# Substitutions in a minibinder against a NadR/Ttd14 AAA domain protein

The target was the NadR/Ttd14 AAA domain-containing protein of Photobacterium damselae.

Target sequence: MTGCVILTGGPGAGKTSVINWLAQQGWLTFEEASRYLIIEQSQHDNGILPWTDLPRFADLCFAMMSEQKRAAKQQPWAFCDRAMGDICAYLALGNQAISVELKRACSGYYPQVFVFTPKQEIYQQDSERPHTFAEAMVIHQQLVATYQQLGYQVVEVPWGEIKKRAEWILARLELESLK

Starting binder sequence: MADERLRRLFRQMLEVAREKRRLRRRRSAADEEAYRRFLAIVALFDDAMEDVRRLLGLGPEEREEAFDRLFGRRRRR

The predicted pose of the binder on its target:
């Protein structure tokens, strides 16, 4: 079996640490497009940022994620730190239109999407986040609903140590650690 | 220079997050619509905001090294 596997979920749920661990083990991974693009675009006088032009920024994210999805097909397995469905979820959260072309482009990832759920006990200890826990859960629920509407099976990753979470995902995919 | 753009970026993100907090009250349909738009915008920059905060806390040499690690030309392009 081969696939481009989506890792998603509301903020503060440990997703990035798990994908970094997978990368350290030698798995192909793709970084969060919005994070890269915001910093990259900010280096230009007329850069496109989400607060200046949300629809055009979303288009940039889709373009980069389209390239990531294409590049992921060069290997049997790849792990994506969010995917096109995340952008669709954010657009829907913000009452922005999502074209039929963009919804169609969201297909073709591995059928199971792994979701990292924010946990209130841990979230409250991280006071530097721009979202409240309630807002984190609203974002999370929109992500889950959007991926379900796109036809994916949403699979919740149990809380635990970084390595155990990554191994749980690999085991679910019938894969073994690369070392 | 790159430091000035990074500081401007961080300031802009803080301003957007502050406006989202102000709109959280949701007293009217217009406020609710605006709030949802800002919630989406802040969701898009959450991880970028953390990275920029860390970069701005480093000295110039350390910042350049961290920037290269985060956006390494060979590995990220």
């Amino acid at each position: 079996m081969t696939g481009c596997v989506i890792l998603t979920g509301g903020p503060g749920a440990g997703k990035t640490s798990v994908i970094n661990w997978l990368a350290q083990q030698g798995w192909l991974t793709f970084e969060e497009a919005s994070r890269y693009l915001i910093i990259e675009q900010s280096q230009h006088d007329n850069g496109i940022l989400p607060w200046t032009d949300l629809p055009r920024f979303a288009d940039l994210c889709f373009a980069m994620m389209s390239e990531q999805k294409r590049a992921a097909k060069q290997q049997p397995w790849a792990f994506c730190d969010r995917a096109m469905g995340d952008i669709c979820a954010y657009l829907a959260l913000g009452n922005q239109a999502i074209s039929v072309e963009l919804k169609r482009a969201c297909s073709g990832y591995y059928p199971q999407v792994f979701v990292f759920t924010p946990k209130q006990e841990i979230y409250q200890q991280d006071s530097e986040r721009p979202h409240t826990f309630a807002e984190a859960m609203v974002i999370h629920q929109q992500l889950v609903a959007t991926y379900q509407q796109l036809g994916y099976q949403v699979v919740e990753v149990p809380w635990g140590e970084i390595k155990k979470r990554a191994e749980w995902i690999l085991a679910r995919l019938e894969l073994e650690s690369l070392k | 220079m790159a430091d000035e753009r990074l500081r401007r970026l961080f300031r802009q993100m803080l301003e957007v997050a502050r406006e989202k907090r102000r709109l959280r009250r949701r007293r009217s349909a217009a406020d609710e619509e605006a709030y949802r738009r800002f919630l989406a915008i802040v969701a898009l920059f959450d991880d970028a905001m953390e990275d920029v905060r860390r970069l701005l806390g480093l000295g110039p040499e350390e910042r350049e090294e961290a920037f290269d690690r985060l956006f390494g030309r060979r590995r990220r392009r």

All structures and effects on binding described here were computed predictions, not measurements.

1. The first candidate, with Asp46Pro and Asp47Ser in the binder's second helix, scored above the starting design. Asp47 had sat against the target's like-charged Glu32, whereas serine hydrogen-bonded to it and still touched target Arg35. Pro46 kept contact with target Pro130 but lost His131. Relief of charge repulsion was a plausible explanation, although the substitutions were not tested separately. Both were carried forward, making this the template, the best design so far.

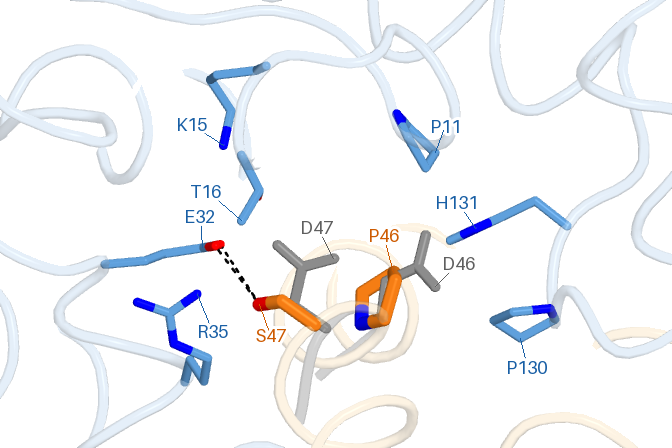
Asp47Ser and Asp46Pro near target Glu32, Arg35, Pro130 and His131, with old side chains gray, new ones orange and target residues blue. Only one of the repeated predictions is pictured each time, with dashes for its possible hydrogen bonds; the text goes by what most predictions agree on, which may be fewer bonds.

2. Leu9Glu with Phe67Met was predicted to weaken binding greatly, and the template was kept. Leu9, in the first helix, had nestled among the target's Ile38, Ile39, Ser42 and Trp51; glutamate only grazed Trp51 and Thr52. In the third helix, position 67 exchanged target Gln43 for Tyr36 and Ile39. Placing a charge in a largely hydrophobic patch was the likelier cause.

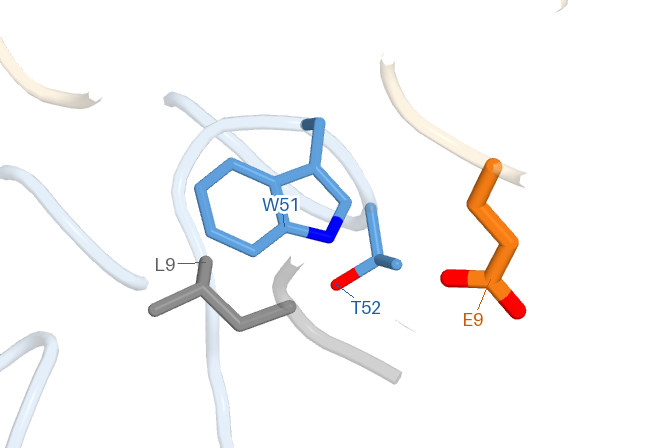
Leu9Glu beside target Trp51 and Thr52, with the old binder laid onto the new pose.

3. A candidate combining Arg36Ile, Leu39Met and Pro46Leu in the second helix scored far below the template and was dropped. Ile36 rested on target Gly94, which arginine had only brushed. Met39 traded target Leu93 for Val138, and Leu46 added target Pro11 and His131. Elsewhere, binder Lys20, Ala40 and Leu44 lost packing against target Glu135, Leu93 and Pro50, respectively. The local gains may have disturbed the wider fit, but no single substitution could be blamed.

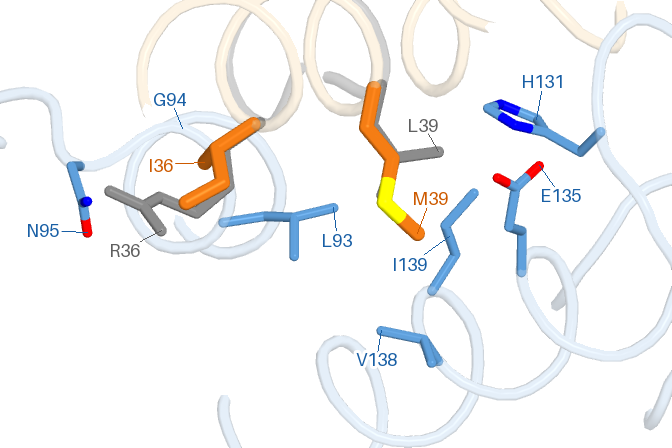
Leu39Met and Arg36Ile near target Leu93, Gly94, Glu135 and Val138.

4. Together, Leu9Ser, Tyr35Thr and Leu39Tyr were predicted to be severely damaging, and none was kept. The binder could not be placed reliably, so its new contacts were unknown. Serine at position 9 would offer little to the target's hydrophobic patch, and threonine was probably too short to reproduce binder Tyr35's hydrogen bond to target Glu135. Leu39 had lain against target Leu93 and Glu135.

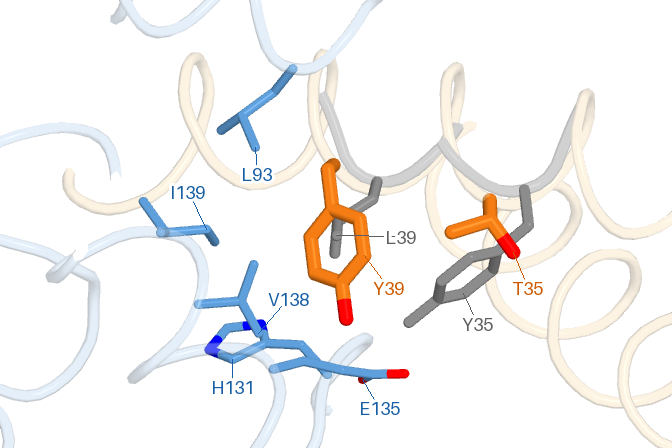
Leu39Tyr and Tyr35Thr near target Leu93, Glu135 and Ile139.

5. Arg36Lys and Arg75Gln were predicted to be tolerated, without advancing the template. Like the arginine before it, Lys36 kept a positive charge and only skimmed the target's Leu93 and Gly94. Position 75, in the binder's tail, made no lasting contact in either form.

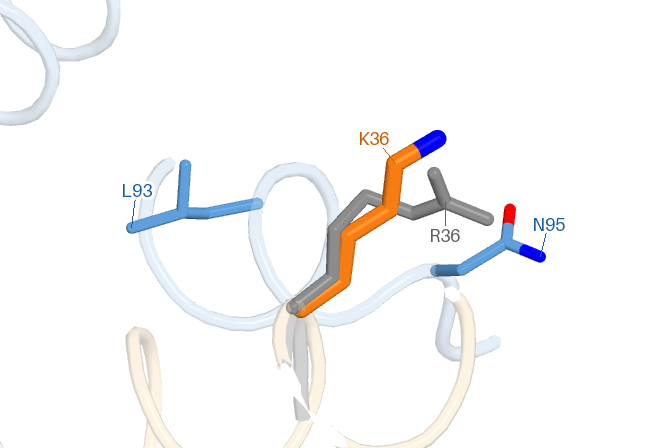
Arg36Lys beside target Leu93 and Asn95.

6. With Ala48Met and Arg53Trp in its second helix, the binder scored far below the template, which was retained. Trp53 gave up a salt bridge to target Glu128 in exchange for packing and a backbone hydrogen bond at Ser127. Met48 still touched target Arg35 and Ile38 but lost Ile39, while binder Leu9 lost both isoleucines. Added bulk may have pried the helices away from this patch.

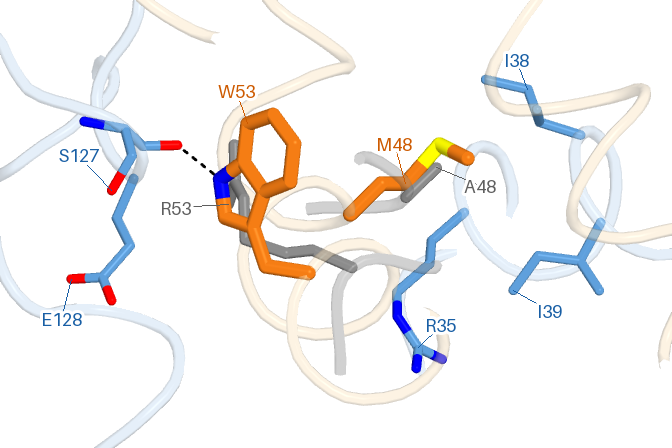
Ala48Met and Arg53Trp with target Arg35, Ile38, Ile39, Ser127 and Glu128.

7. Predicted binding was essentially unchanged by Leu70Phe and Arg75His. In the third helix, Phe70 settled against the target's Tyr36 and Ile39, where leucine had scarcely reached Tyr36, and binder Phe71 gained contact with target Glu40. His75 stayed clear of the target. This extra packing brought no evident benefit, and the template stood.

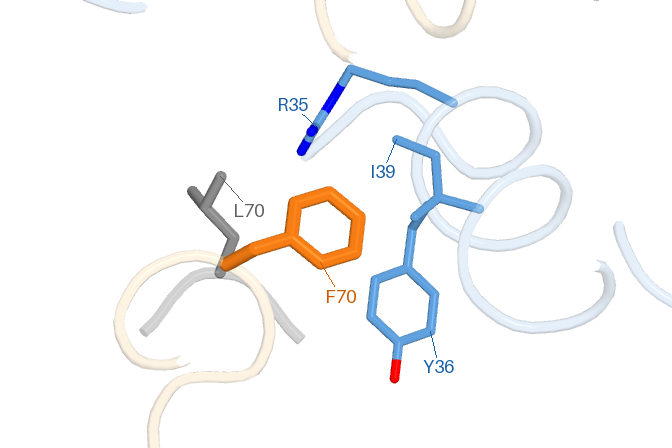
Leu70Phe near target Arg35, Tyr36 and Ile39.

8. The pair Leu39Tyr and Arg74Lys scored level with the template and was not adopted. Tyr39 left target Leu93, packed against Glu135, Val138 and Ile139, and hydrogen-bonded to the Glu135 backbone, while binder Lys20 lost its packing on Glu135. Position 74 remained outside the interface. The site evidently had room for a ring, suggesting that candidate 4 had suffered mainly from Leu9Ser, Tyr35Thr or both.

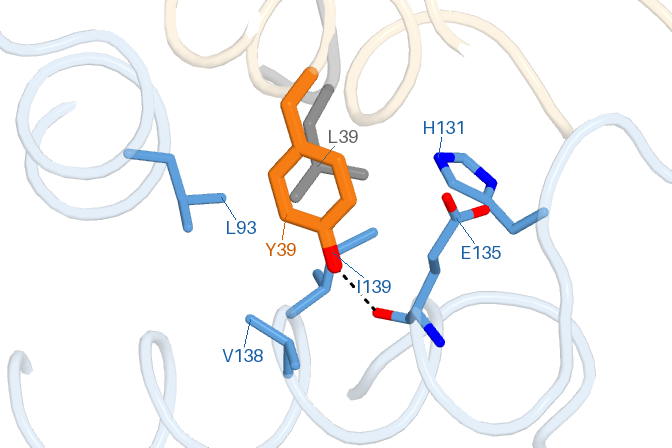
Leu39Tyr among target Leu93, Glu135, Val138 and Ile139.

9. Gln12Val, Leu44Val and Phe45Ile were jointly predicted to weaken binding sharply and were discarded. Val44, in the second helix, kept the backbone hydrogen bond to target Ser34 and contact with Pro50 and Tyr90, but no longer reached Phe57. Val12 and Ile45 both still touched target Trp51, and Ile45 added Ile38. An underfilled pocket at position 44, the loss of a ring beside Trp51, or the poorer helix-forming tendency of beta-branched residues could each have contributed.

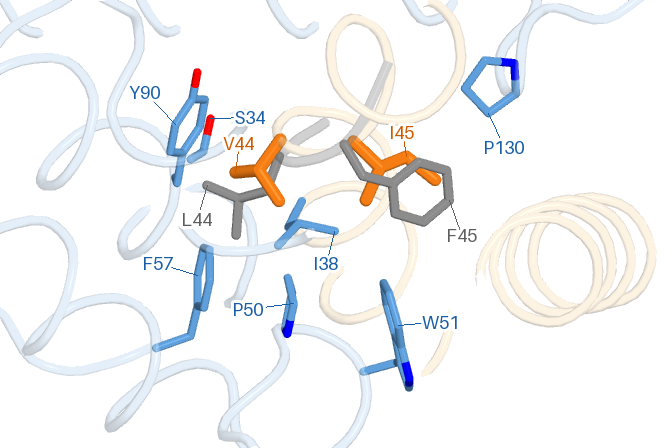
Leu44Val and Phe45Ile among target Ser34, Pro50, Trp51, Phe57 and Tyr90.

10. The candidate bearing Ser47Gly, Arg53Asn and Arg74Glu scored about the same as the template, which remained in place. Gly47 lost the hydrogen bond to target Glu32, and Asn53 replaced the salt bridge to target Glu128 with a hydrogen bond. Glu74 made no steady contact. A new salt bridge from binder Glu50 to target Arg35 may have compensated. Any benefit at position 47 in candidate 1 thus seemed to owe more to removing aspartate than to adding a hydroxyl.

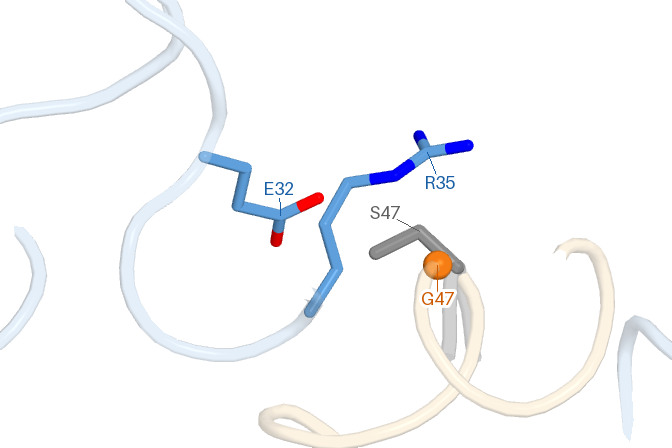
Ser47Gly next to target Glu32 and Arg35.

11. The combination of Asp31Asn, Leu39Phe and Leu55Arg was predicted to be advantageous. Phe39 retained the target's Leu93 and Glu135 while extending to Val138 and Ile139, and binder Arg36 gained a hydrogen bond to the backbone of target Ala92. Arg55 reached target Ile39, though close to the like-charged Arg35, and Asn31 lay in a loop without steady contact. Fuller hydrophobic packing by Phe39, which unlike methionine or tyrosine kept Leu93, was a reasonable but untested explanation. All three substitutions entered the new template.

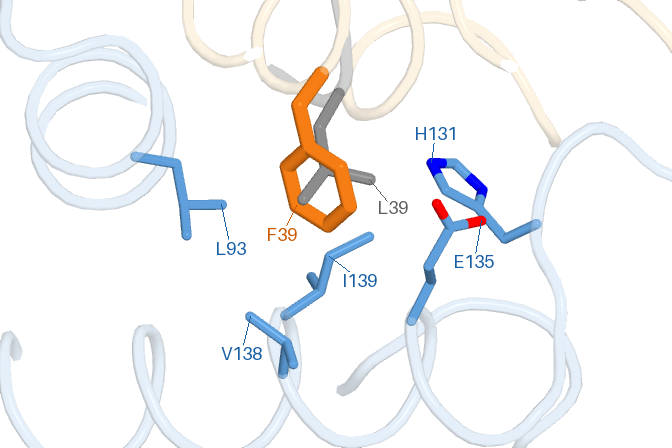
Leu39Phe among target Leu93, Glu135, Val138 and Ile139.

12. Ala30Glu with Val42Asn was predicted to be neutral and was not carried forward. Val42, in the second helix, had rested on the target's Pro130 and His131. Asparagine lost Pro130 but stayed against His131 and formed a backbone hydrogen bond with it, apparently an even exchange. Loop residue 30 did not engage the target.

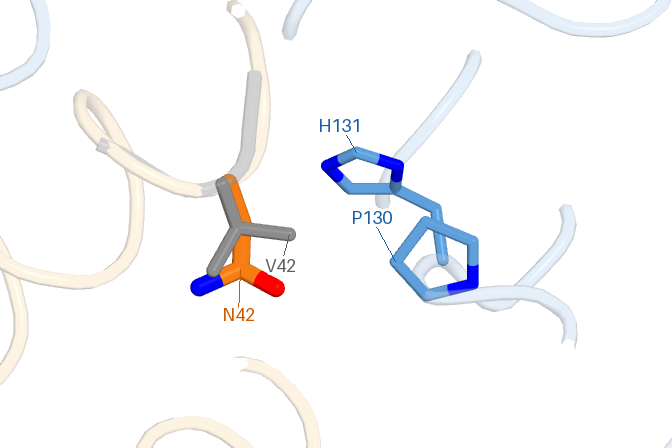
Val42Asn beside target Pro130 and His131.

13. Pairing Lys20Leu with Val42Asn was predicted to be highly damaging, so the template was unchanged. No dependable binding arrangement emerged. Lys20, in the first helix, had formed a salt bridge with target Glu135 and a hydrogen bond to the backbone of Pro130, and leucine could supply neither. Because Val42Asn had just been tolerated, loss of the lysine was the probable cause, although the two might have acted together.

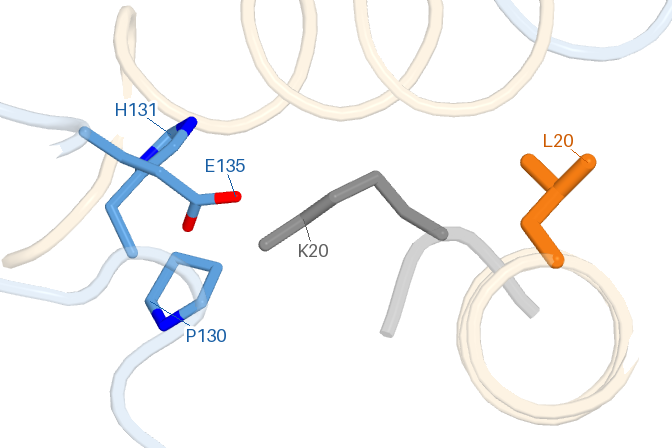
Lys20Leu near target Pro130, His131 and Glu135, with the variant laid onto the template's pose.

14. Ala29Pro, Glu33Ala and Arg69Glu left predicted binding much as it was, and the template was kept. These binder positions lay in a loop, the second helix and the third helix, respectively. None touched the target consistently before or after, which probably explained why even a charge reversal mattered little.

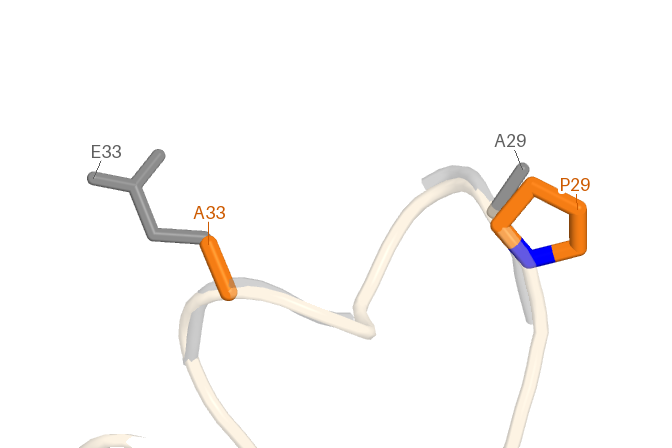
Glu33Ala and Ala29Pro, with no target residue close enough to be drawn.

15. The candidate carrying Met13Ala, Ile41Val and Ser47Arg scored far below the template and was set aside. Its position on the target was too uncertain to assign contacts. Binder Met13 and Ile41 had both pressed against target Trp51, with Ile41 also touching Pro50 and Leu54, so shortening them may have uncovered this surface. Arginine at position 47 might also have been repelled by target Arg35.

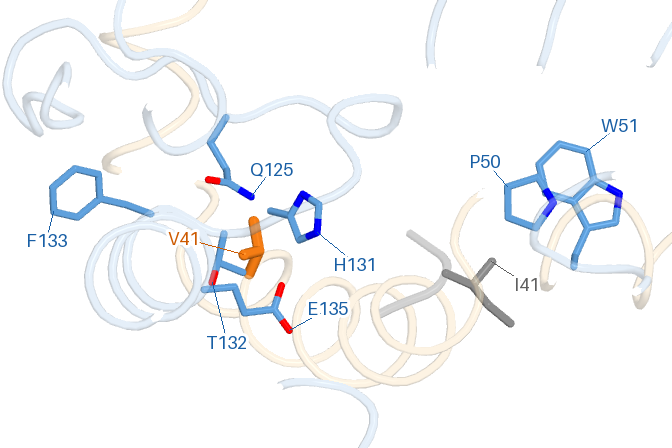
Ile41Val near target Pro50 and Trp51, with the variant laid onto the template's pose.

16. Arg37His and Ala43Thr, both in the second helix, were predicted to be tolerated. His37 packed against target Leu54, which arginine had only grazed. Thr43 preserved alanine's contacts with target Tyr90 and Ile139 and added a hydrogen bond to His131, which binder Phe39 now touched as well. The contacts did not explain the absence of a gain, and the template stayed.

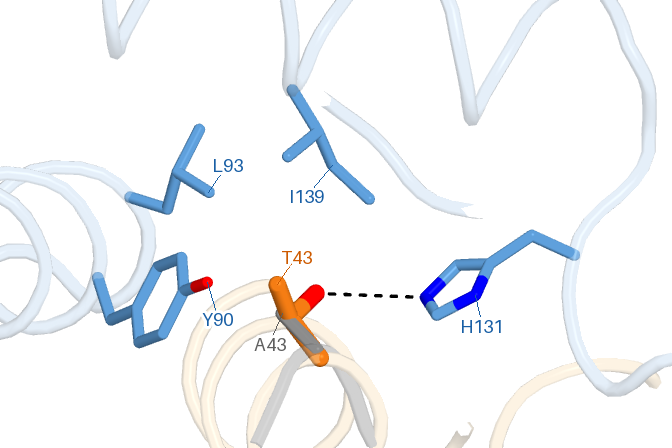
Ala43Thr among target Tyr90, Leu93, His131 and Ile139.

17. With Arg5His, Ser47Gln and Asp51Tyr, the binder scored on a par with the template and did not replace it. Gln47 reached into hydrogen bonds with the target's Lys15, Thr16, Asp81 and Arg82. However, His5 exchanged a salt bridge to target Asp45 for a hydrogen bond to Ser42, and Tyr51 forfeited the salt bridge to target Arg35. Binder Val52 and Arg55 also lost target Ile39. Gains and losses may have cancelled.

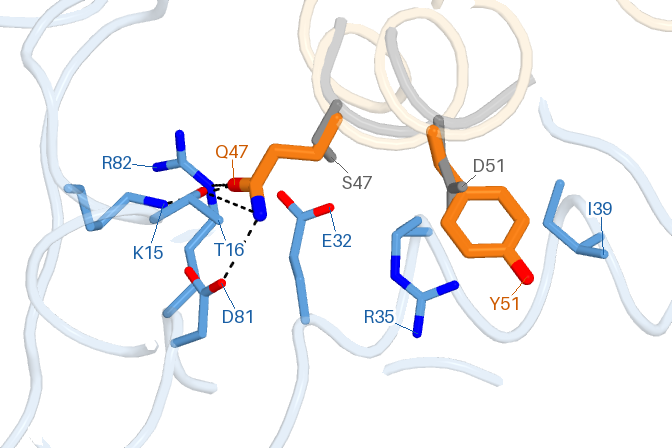
Ser47Gln and Asp51Tyr with target Lys15, Thr16, Glu32, Arg35, Asp81 and Arg82.

The best design overall was candidate 11, which carried Asp31Asn, Leu39Phe, Asp46Pro, Asp47Ser and Leu55Arg. It scored above the starting binder, and its interface was modelled with confidence.

Final binder sequence: MADERLRRLFRQMLEVAREKRRLRRRRSAANEEAYRRFFAIVALFPSAMEDVRRRLGLGPEEREEAFDRLFGRRRRR

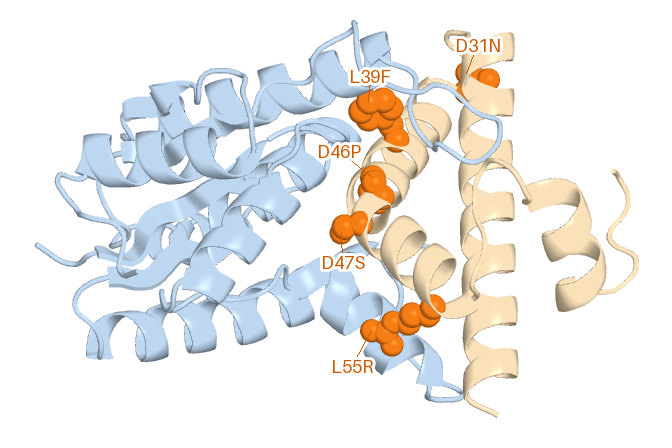
The final complex, with the target pale blue, the binder pale orange and side chains that differ from the start shown as orange spheres.

The predictions favored full hydrophobic coverage of the target surface around Ile38, Ile39, Pro50, Trp51 and Phe57, supplied by binder Leu9, Met13, Ile41, Leu44 and Phe45, with a small alanine at position 48. Phenylalanine at binder position 39 suited the target's Leu93, Val138 and Ile139. Target Glu135 appeared to need polar partners, above all binder Lys20, supported by Arg24 and Tyr35. Beside target Glu32, the favored residue at binder position 47 was uncharged, with serine, glycine and glutamine all accommodated; the best design paired serine with Pro46.

The predictions argued against shortening the binder's hydrophobic side chains, putting a polar residue at position 9, adding bulk at positions 48 and 53 together, or removing the amino group of Lys20. Since substitutions were always made in groups, these assignments remained inferences. Candidates that altered only remote positions or added packing at the rim brought no predicted advantage.